Biochemist: A lysine stands among valines and aromatic residues on the strands of our target, a DUF3168 domain-containing protein from Brevundimonas.

The target sequence is: MMHERALQKALLAHLRADPGVSALLADRQWDAAPENPEHPHLVIGRSESRPLPGEGGGVEHALTLKAVSRFRGSEEAKAIVAAIRMSLSDAALQADGVRTVDVGVRFADVWPSPAGHRTYAVMRVRAVTEDM

The starting binder, a nanobody, is: QVQLVESGGGMVQPGGSLRLSCAASGFTGIILDMSWVRRAPGKGPEWVSTIDVFSGSTSYADSVKGRFTISRDNAKNTLYLQMNSLKPEDTALYYCTAQAIDVFGDSPARKEYWGQGTQVTVSS

This is the structural model for those sequences.
């Protein structure tokens, strides 16, 4: 669990500090959303993690990020996906004695909410972490 | 295998109440949201309510606001719809749906799953 906590901490800090991401989401980025969150916002969901084989002690993670846009159209949701993908491109994340050796968005999808008033975006982020 | 199994439907008089359940099993990925969708006789599907698994936020169609409450028991992986003050126009086949994504796939995809539905009939 040390790697999972460290990764979540580092990811939130990184995205909140990124100017492109912050221009869209501001501080509406959480691992646990407040009641009735304002839009647009991003929630970091559960991570799933497994040890990589080999001597390095690496841990592979799959994280799901879900954003909800203000709008029925997809432009804002797609902009959020693009900003996060750019922010994580070549990123080096670290916290609590753990660092990423790989991180990036491996899958994204954008679709209208069932009510039709907003647009959802989902991103699957893959990361590999190691002790520093 | 992924399964969504609805239960709790039946016949009820106007003004009555029913509680629908949807047991979810066989998911190996991350559930993104769960919804109730209904299909009245001779009509297409109508979205009723959604719960966002990430935020816990709920939303409702205007036609059911104040009468229906969606909830989810994460420990049992079960979705509920409490339906109060039922009207004849609520008569429909009620489907549980879920959207989910793989955990560690090389080509992950968002997938939409549907149950078989449970019939709700509101009549005298």

Numbering runs sequentially along each chain, not by an antibody scheme. How do the two meet?

Structural biologist: That lysine, target K66, forms salt bridges with binder D33 and D52 and a backbone hydrogen bond with binder L32, while binder F54 lies against it. CDR3 reaches target F107, D109, W111 and R124. All structures and binding outcomes here are computed, not measured. Each design is compared with the parent sequence, meaning the best one so far.

Biochemist: What happens with F54→H in CDR2 together with F104→Y in CDR3?

Structural biologist: The design is predicted to bind far worse. In the parent sequence, F54 covers target V43, I44, G45, T64 and K66, and binder F104 lies across target residues including E48, R50 and H61. Both replacements are more polar, and the nanobody can no longer be placed reliably. Because they come together, neither can be blamed alone.

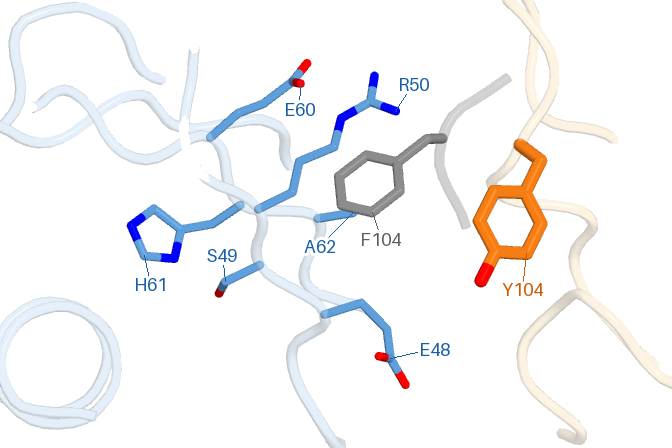
Binder F104→Y overlaid on the parent's pose near target E48, R50 and H61, with the old side chain gray, the new one orange and target residues blue. Only one of the repeated predictions is pictured each time, with dashes for its possible hydrogen bonds; the discussion ignores those that don't recur across predictions.

Biochemist: How about I101→F, in CDR3?

Structural biologist: The modelled interaction gets weaker. The isoleucine rests against target R124, whereas the phenylalanine meets target F107, W111 and V122. Those look like suitable neighbours for an aromatic ring, so the contacts alone don't explain the loss.

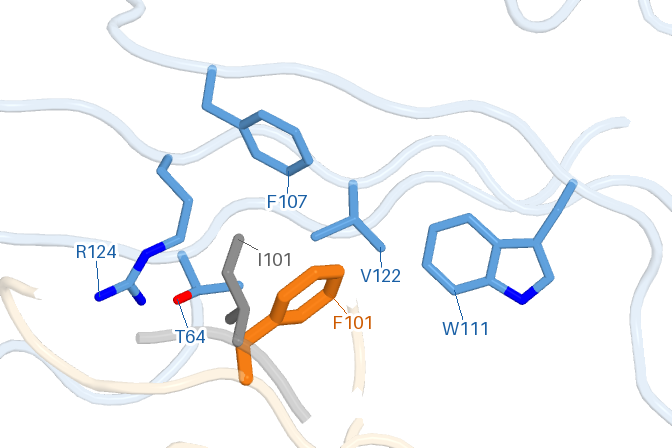
Binder I101→F among target F107, W111, V122 and R124.

Biochemist: What does F54→E do?

Structural biologist: By the model, that design is far less likely to bind. The ring's packing around target V43 and G45 gives way to an uncertain binding geometry. Glutamate might seem a partner for target K66, but it probably puts a charge on a surface better covered by something nonpolar.

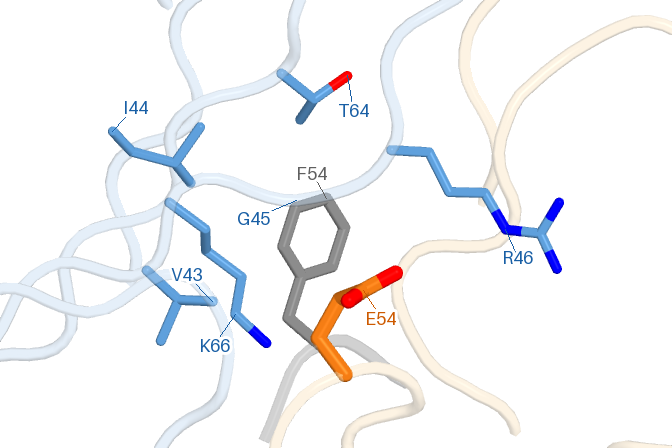
Binder F54→E beside target V43, G45, T64 and K66.

Biochemist: And F54→I at the same position?

Structural biologist: It is predicted to bind worse, and no dependable arrangement emerges. Isoleucine is hydrophobic, so that property alone seems insufficient. Target G45 has no side chain, and a flat ring may settle over it in a way that a branched chain cannot.

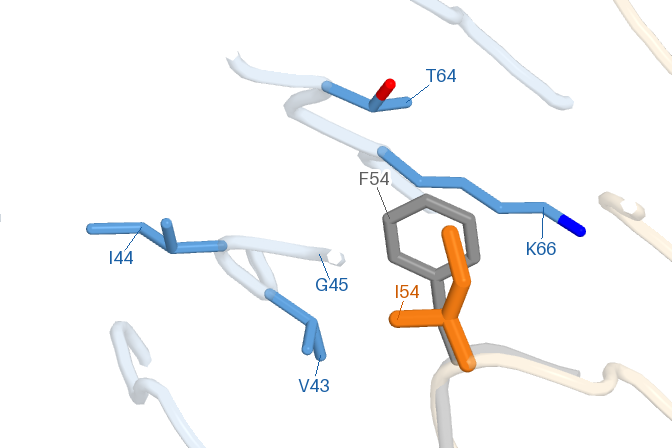
Binder F54→I with target V43, I44, G45, T64 and K66.

Biochemist: Staying in CDR2, what about D52→N?

Structural biologist: The modelled interaction gets much weaker. The aspartate pairs with target K66, and with asparagine the model cannot settle on a complex. Since the amide is nearly the same size but neutral, the lost charge is the likely cause.

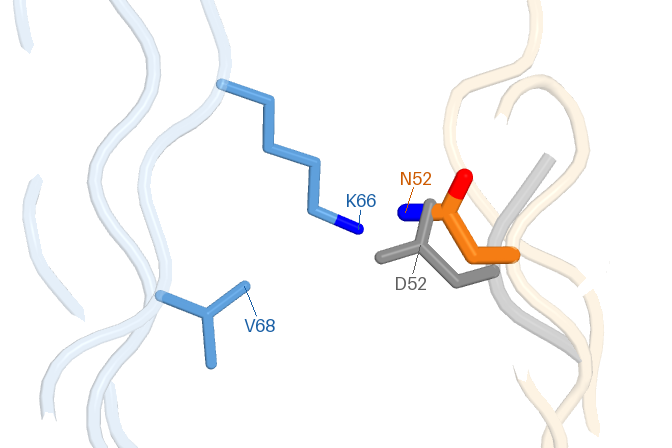
Binder D52→N overlaid on the parent's pose, with target K66 and V68.

Biochemist: In CDR1, how does I30→L fare?

Structural biologist: Predicted binding is far worse. The isoleucine leans on target E48, while the leucine design has no trustworthy placement. Moving the branch one carbon farther from the backbone may alter how the loop packs, though that contact hardly explains so large an effect.

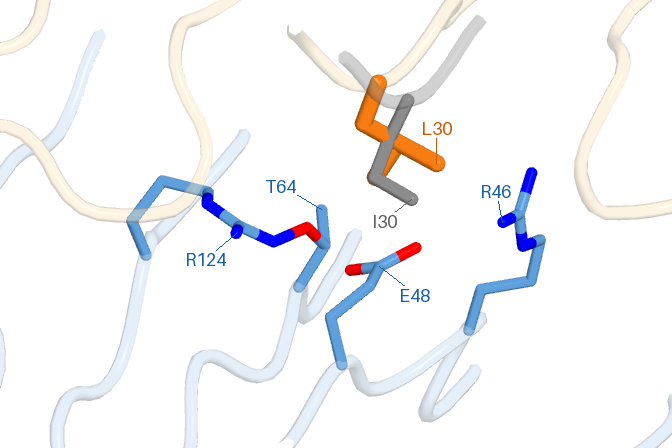
Binder I30→L near target R46, E48, T64 and R124.

Biochemist: What about L32→I in the same loop?

Structural biologist: This design is predicted to bind better and becomes the parent sequence. Isoleucine keeps the backbone hydrogen bond to target K66 and the packing against target W111 and V122, and now also presses against target K66 and Y120. Elsewhere, binder D33 gains a hydrogen bond to target Y120, and binder I101 reaches target V122. The different branching seems to fit more snugly between the lysine's hydrocarbon stem and the aromatic rings.

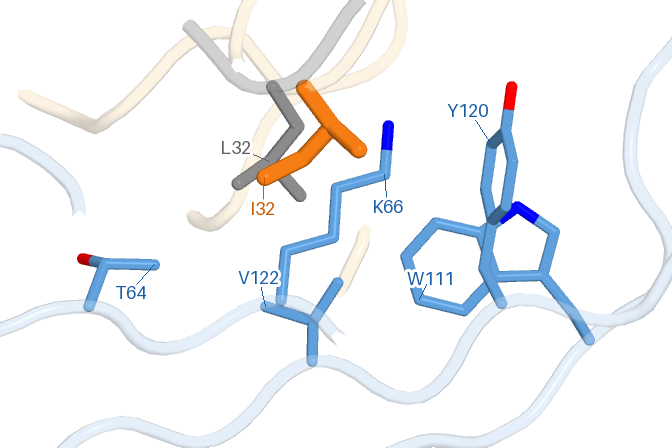
Binder L32→I among target K66, W111, Y120 and V122.

Biochemist: On that background, what follows from D52→N with Q99→D in CDR3?

Structural biologist: Binding becomes much less likely, by the model. In the parent sequence, D52 pairs with target K66, and binder Q99 both touches and hydrogen bonds to target W111. The new design cannot be positioned with confidence. The earlier D52→N result could account for that, leaving the effect of Q99→D unknown.

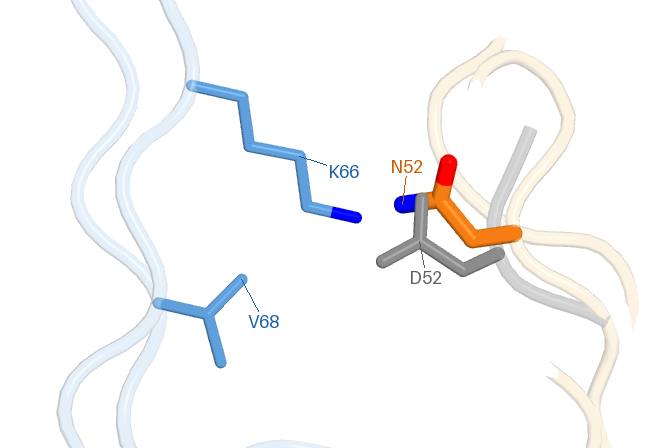
Binder D52→N superimposed on the parent's pose beside target K66 and V68.

Biochemist: What does S59→T do in CDR2?

Structural biologist: Predicted binding is about the same, so the parent sequence keeps its serine. Either residue only grazes target A115, and the added methyl group apparently finds little to do at this edge of the interface.

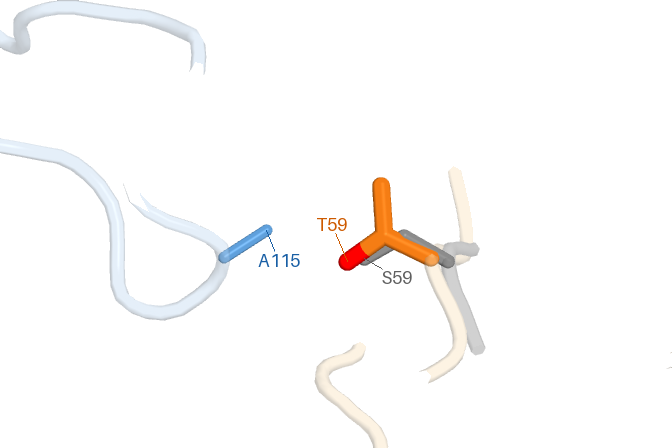
Binder S59→T next to target A115.

Biochemist: And S59→L?

Structural biologist: The modelled interaction weakens. The faint touch on target A115 disappears, and leucine makes no lasting contact in its place. Unlike serine and threonine it lacks a hydroxyl, and it may leave a larger nonpolar group exposed to water.

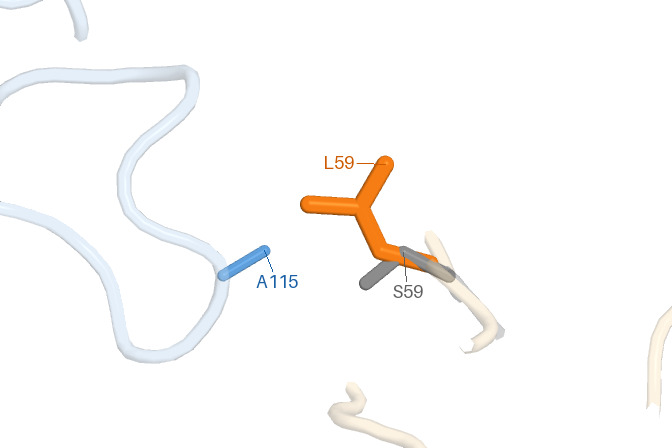
Binder S59→L next to target A115.

Biochemist: How do D33→T in CDR1 and F54→L in CDR2 do together?

Structural biologist: The design is predicted to bind far worse. In the current parent sequence, D33 sits against target P114 and hydrogen bonds to target Y120, while binder F54 covers target V43, G45, T64 and K66. With the carboxylate and the ring both gone, no convincing complex forms. Either loss could be responsible.

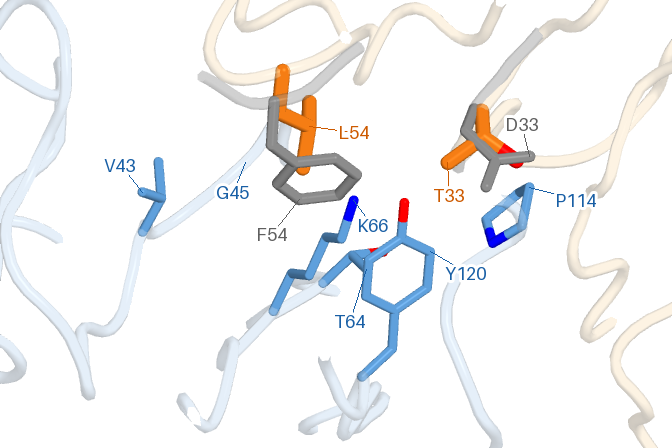
Binder D33→T and F54→L overlaid on the parent's pose, with target V43, G45, K66, P114 and Y120.

Biochemist: Back in CDR1, what about I30→W?

Structural biologist: The model makes it far less likely to bind. Binder I30 now rests on target T64, and tryptophan leaves the nanobody's position unresolved. Bulk could be a problem, but leucine also fares badly here, so isoleucine's particular shape is the more consistent explanation.

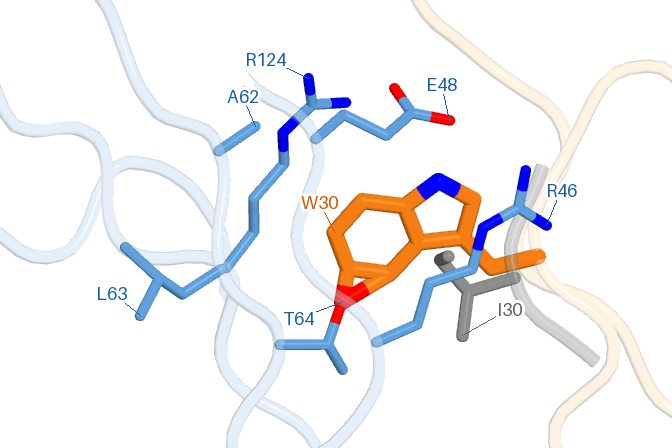
Binder I30→W near target R46, E48, T64 and R124.

Biochemist: What happens with Q99→N in CDR3?

Structural biologist: It is predicted to bind worse. Glutamine lies against target W111 and hydrogen bonds to it, whereas asparagine scarcely reaches it. The amide is the same, so the missing methylene probably leaves it too far from the indole ring.

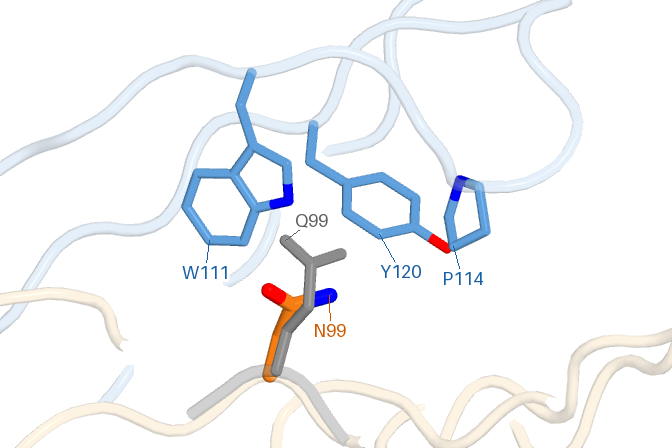
Binder Q99→N with target W111, P114 and Y120.

Biochemist: And S55→R in CDR2?

Structural biologist: The modelled interaction gets far weaker. Serine just brushes target A33, and the arginine design has no reliable orientation. So slight a contact is unlikely to matter much in itself. More plausibly, the long, positive side chain crowds the interface or repels target K66.

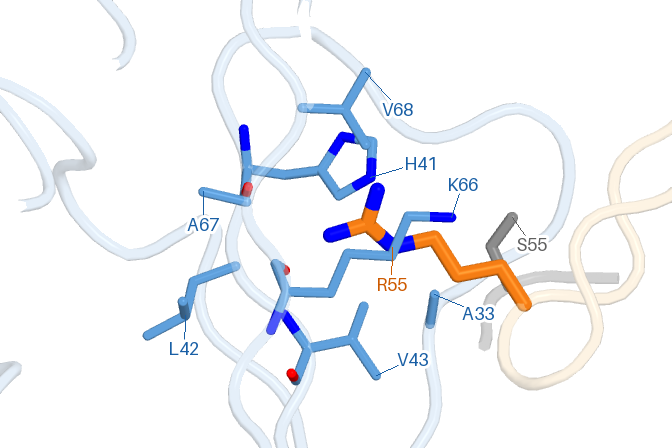
Binder S55→R overlaid on the parent's pose, near target A33, V43, K66 and V68.

Biochemist: How does G29→L in CDR1 fare?

Structural biologist: By the model it is more likely to bind, and the substitution joins the parent sequence. Neither glycine nor leucine holds a steady contact with the target, so the contacts don't explain the gain. Replacing a flexible glycine might steady the loop carrying binder I30 and I32, but that is conjecture.

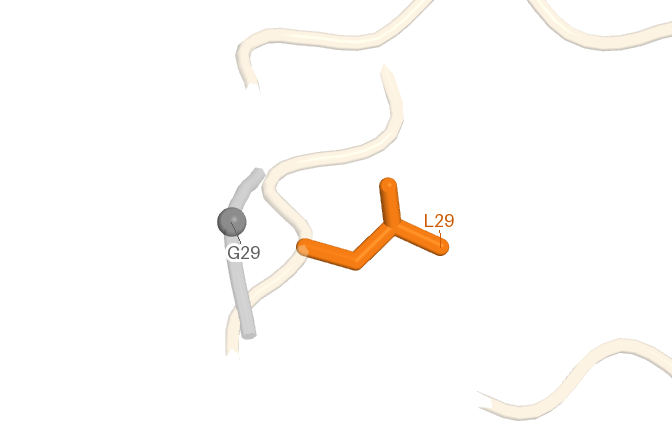
Binder G29→L, with no target residue close enough to be drawn.

Biochemist: In the same loop, what does I32→R do?

Structural biologist: Predicted binding gets much worse. Isoleucine nestles among target K66, W111, Y120 and V122, and with arginine the model finds no clear fit. It would presumably force a long, charged group into a largely nonpolar space beside another positive charge.

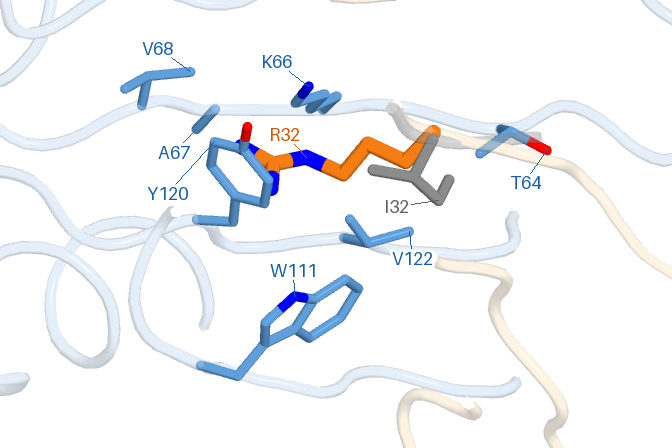
Binder I32→R overlaid on the parent's pose, among target K66, W111, Y120 and V122.

Biochemist: What about F104→Y with A109→T, both in CDR3?

Structural biologist: The modelled interaction gets stronger, and both substitutions enter the parent sequence. Unlike in the starting design, binder position 104 now makes no persistent target contact, with either ring. Binder position 109 only skims target F107, before and after. Added hydroxyls may suit exposed positions, but the contacts offer no explanation, and neither substitution can take the credit alone.

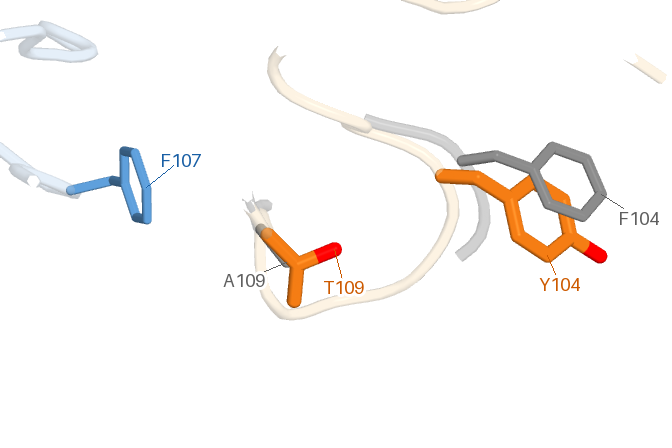
Binder F104→Y and A109→T, with target F107.

Biochemist: And D52→Q in CDR2?

Structural biologist: That design is predicted to bind far worse. Glutamine cannot replace the salt bridge to target K66, and the arrangement of the complex becomes uncertain. With both neutral amides faring badly, the negative charge looks like the important feature.

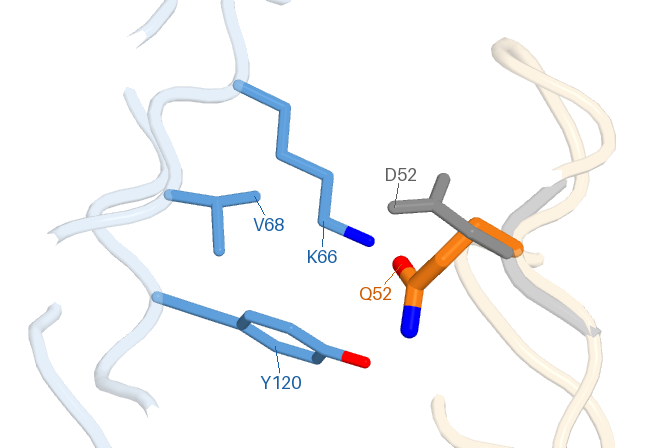
Binder D52→Q overlaid on the parent's pose, with target K66, V68 and Y120.

Biochemist: Which design comes out best overall?

Structural biologist: The one carrying G29→L, L32→I, F104→Y and A109→T. It is predicted to bind far better than the start, and its interface is modelled with confidence.

Its sequence is: QVQLVESGGGMVQPGGSLRLSCAASGFTLIIIDMSWVRRAPGKGPEWVSTIDVFSGSTSYADSVKGRFTISRDNAKNTLYLQMNSLKPEDTALYYCTAQAIDVYGDSPTRKEYWGQGTQVTVSS

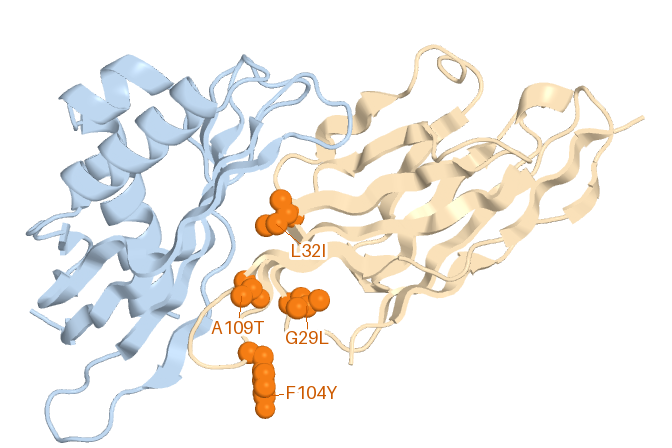
The whole final complex, with the target pale blue, the binder pale orange and side chains that differ from the start as orange spheres.

Biochemist: So what does this target want from a binder?

Structural biologist: The predictions favor surrounding target K66 with a negative charge and closely fitted nonpolar groups. On the binder, that means aspartate at 52 for the salt bridge, a flat phenylalanine at 54 over target V43 and G45, and isoleucine at 32 against target K66, W111, Y120 and V122. They also favor isoleucine at binder position 30, on target T64, and glutamine over the shorter asparagine at binder position 99.

Around that core, binder D33 hydrogen bonds to target Y120, binder W47 and T50 cover target P114, binder I101 and P108 meet target F107, and binder R110 pairs with target D109. Of these, only position 101 is varied alone, and there isoleucine is preferred to phenylalanine. Binder L29, and Y104 with T109, are favored despite little or no target contact.

The predictions argue against neutralizing binder D52, replacing the ring at 54, reshaping the side chain at 30, putting leucine at 59, or placing arginine at 32 or 55, close to the target's lysine.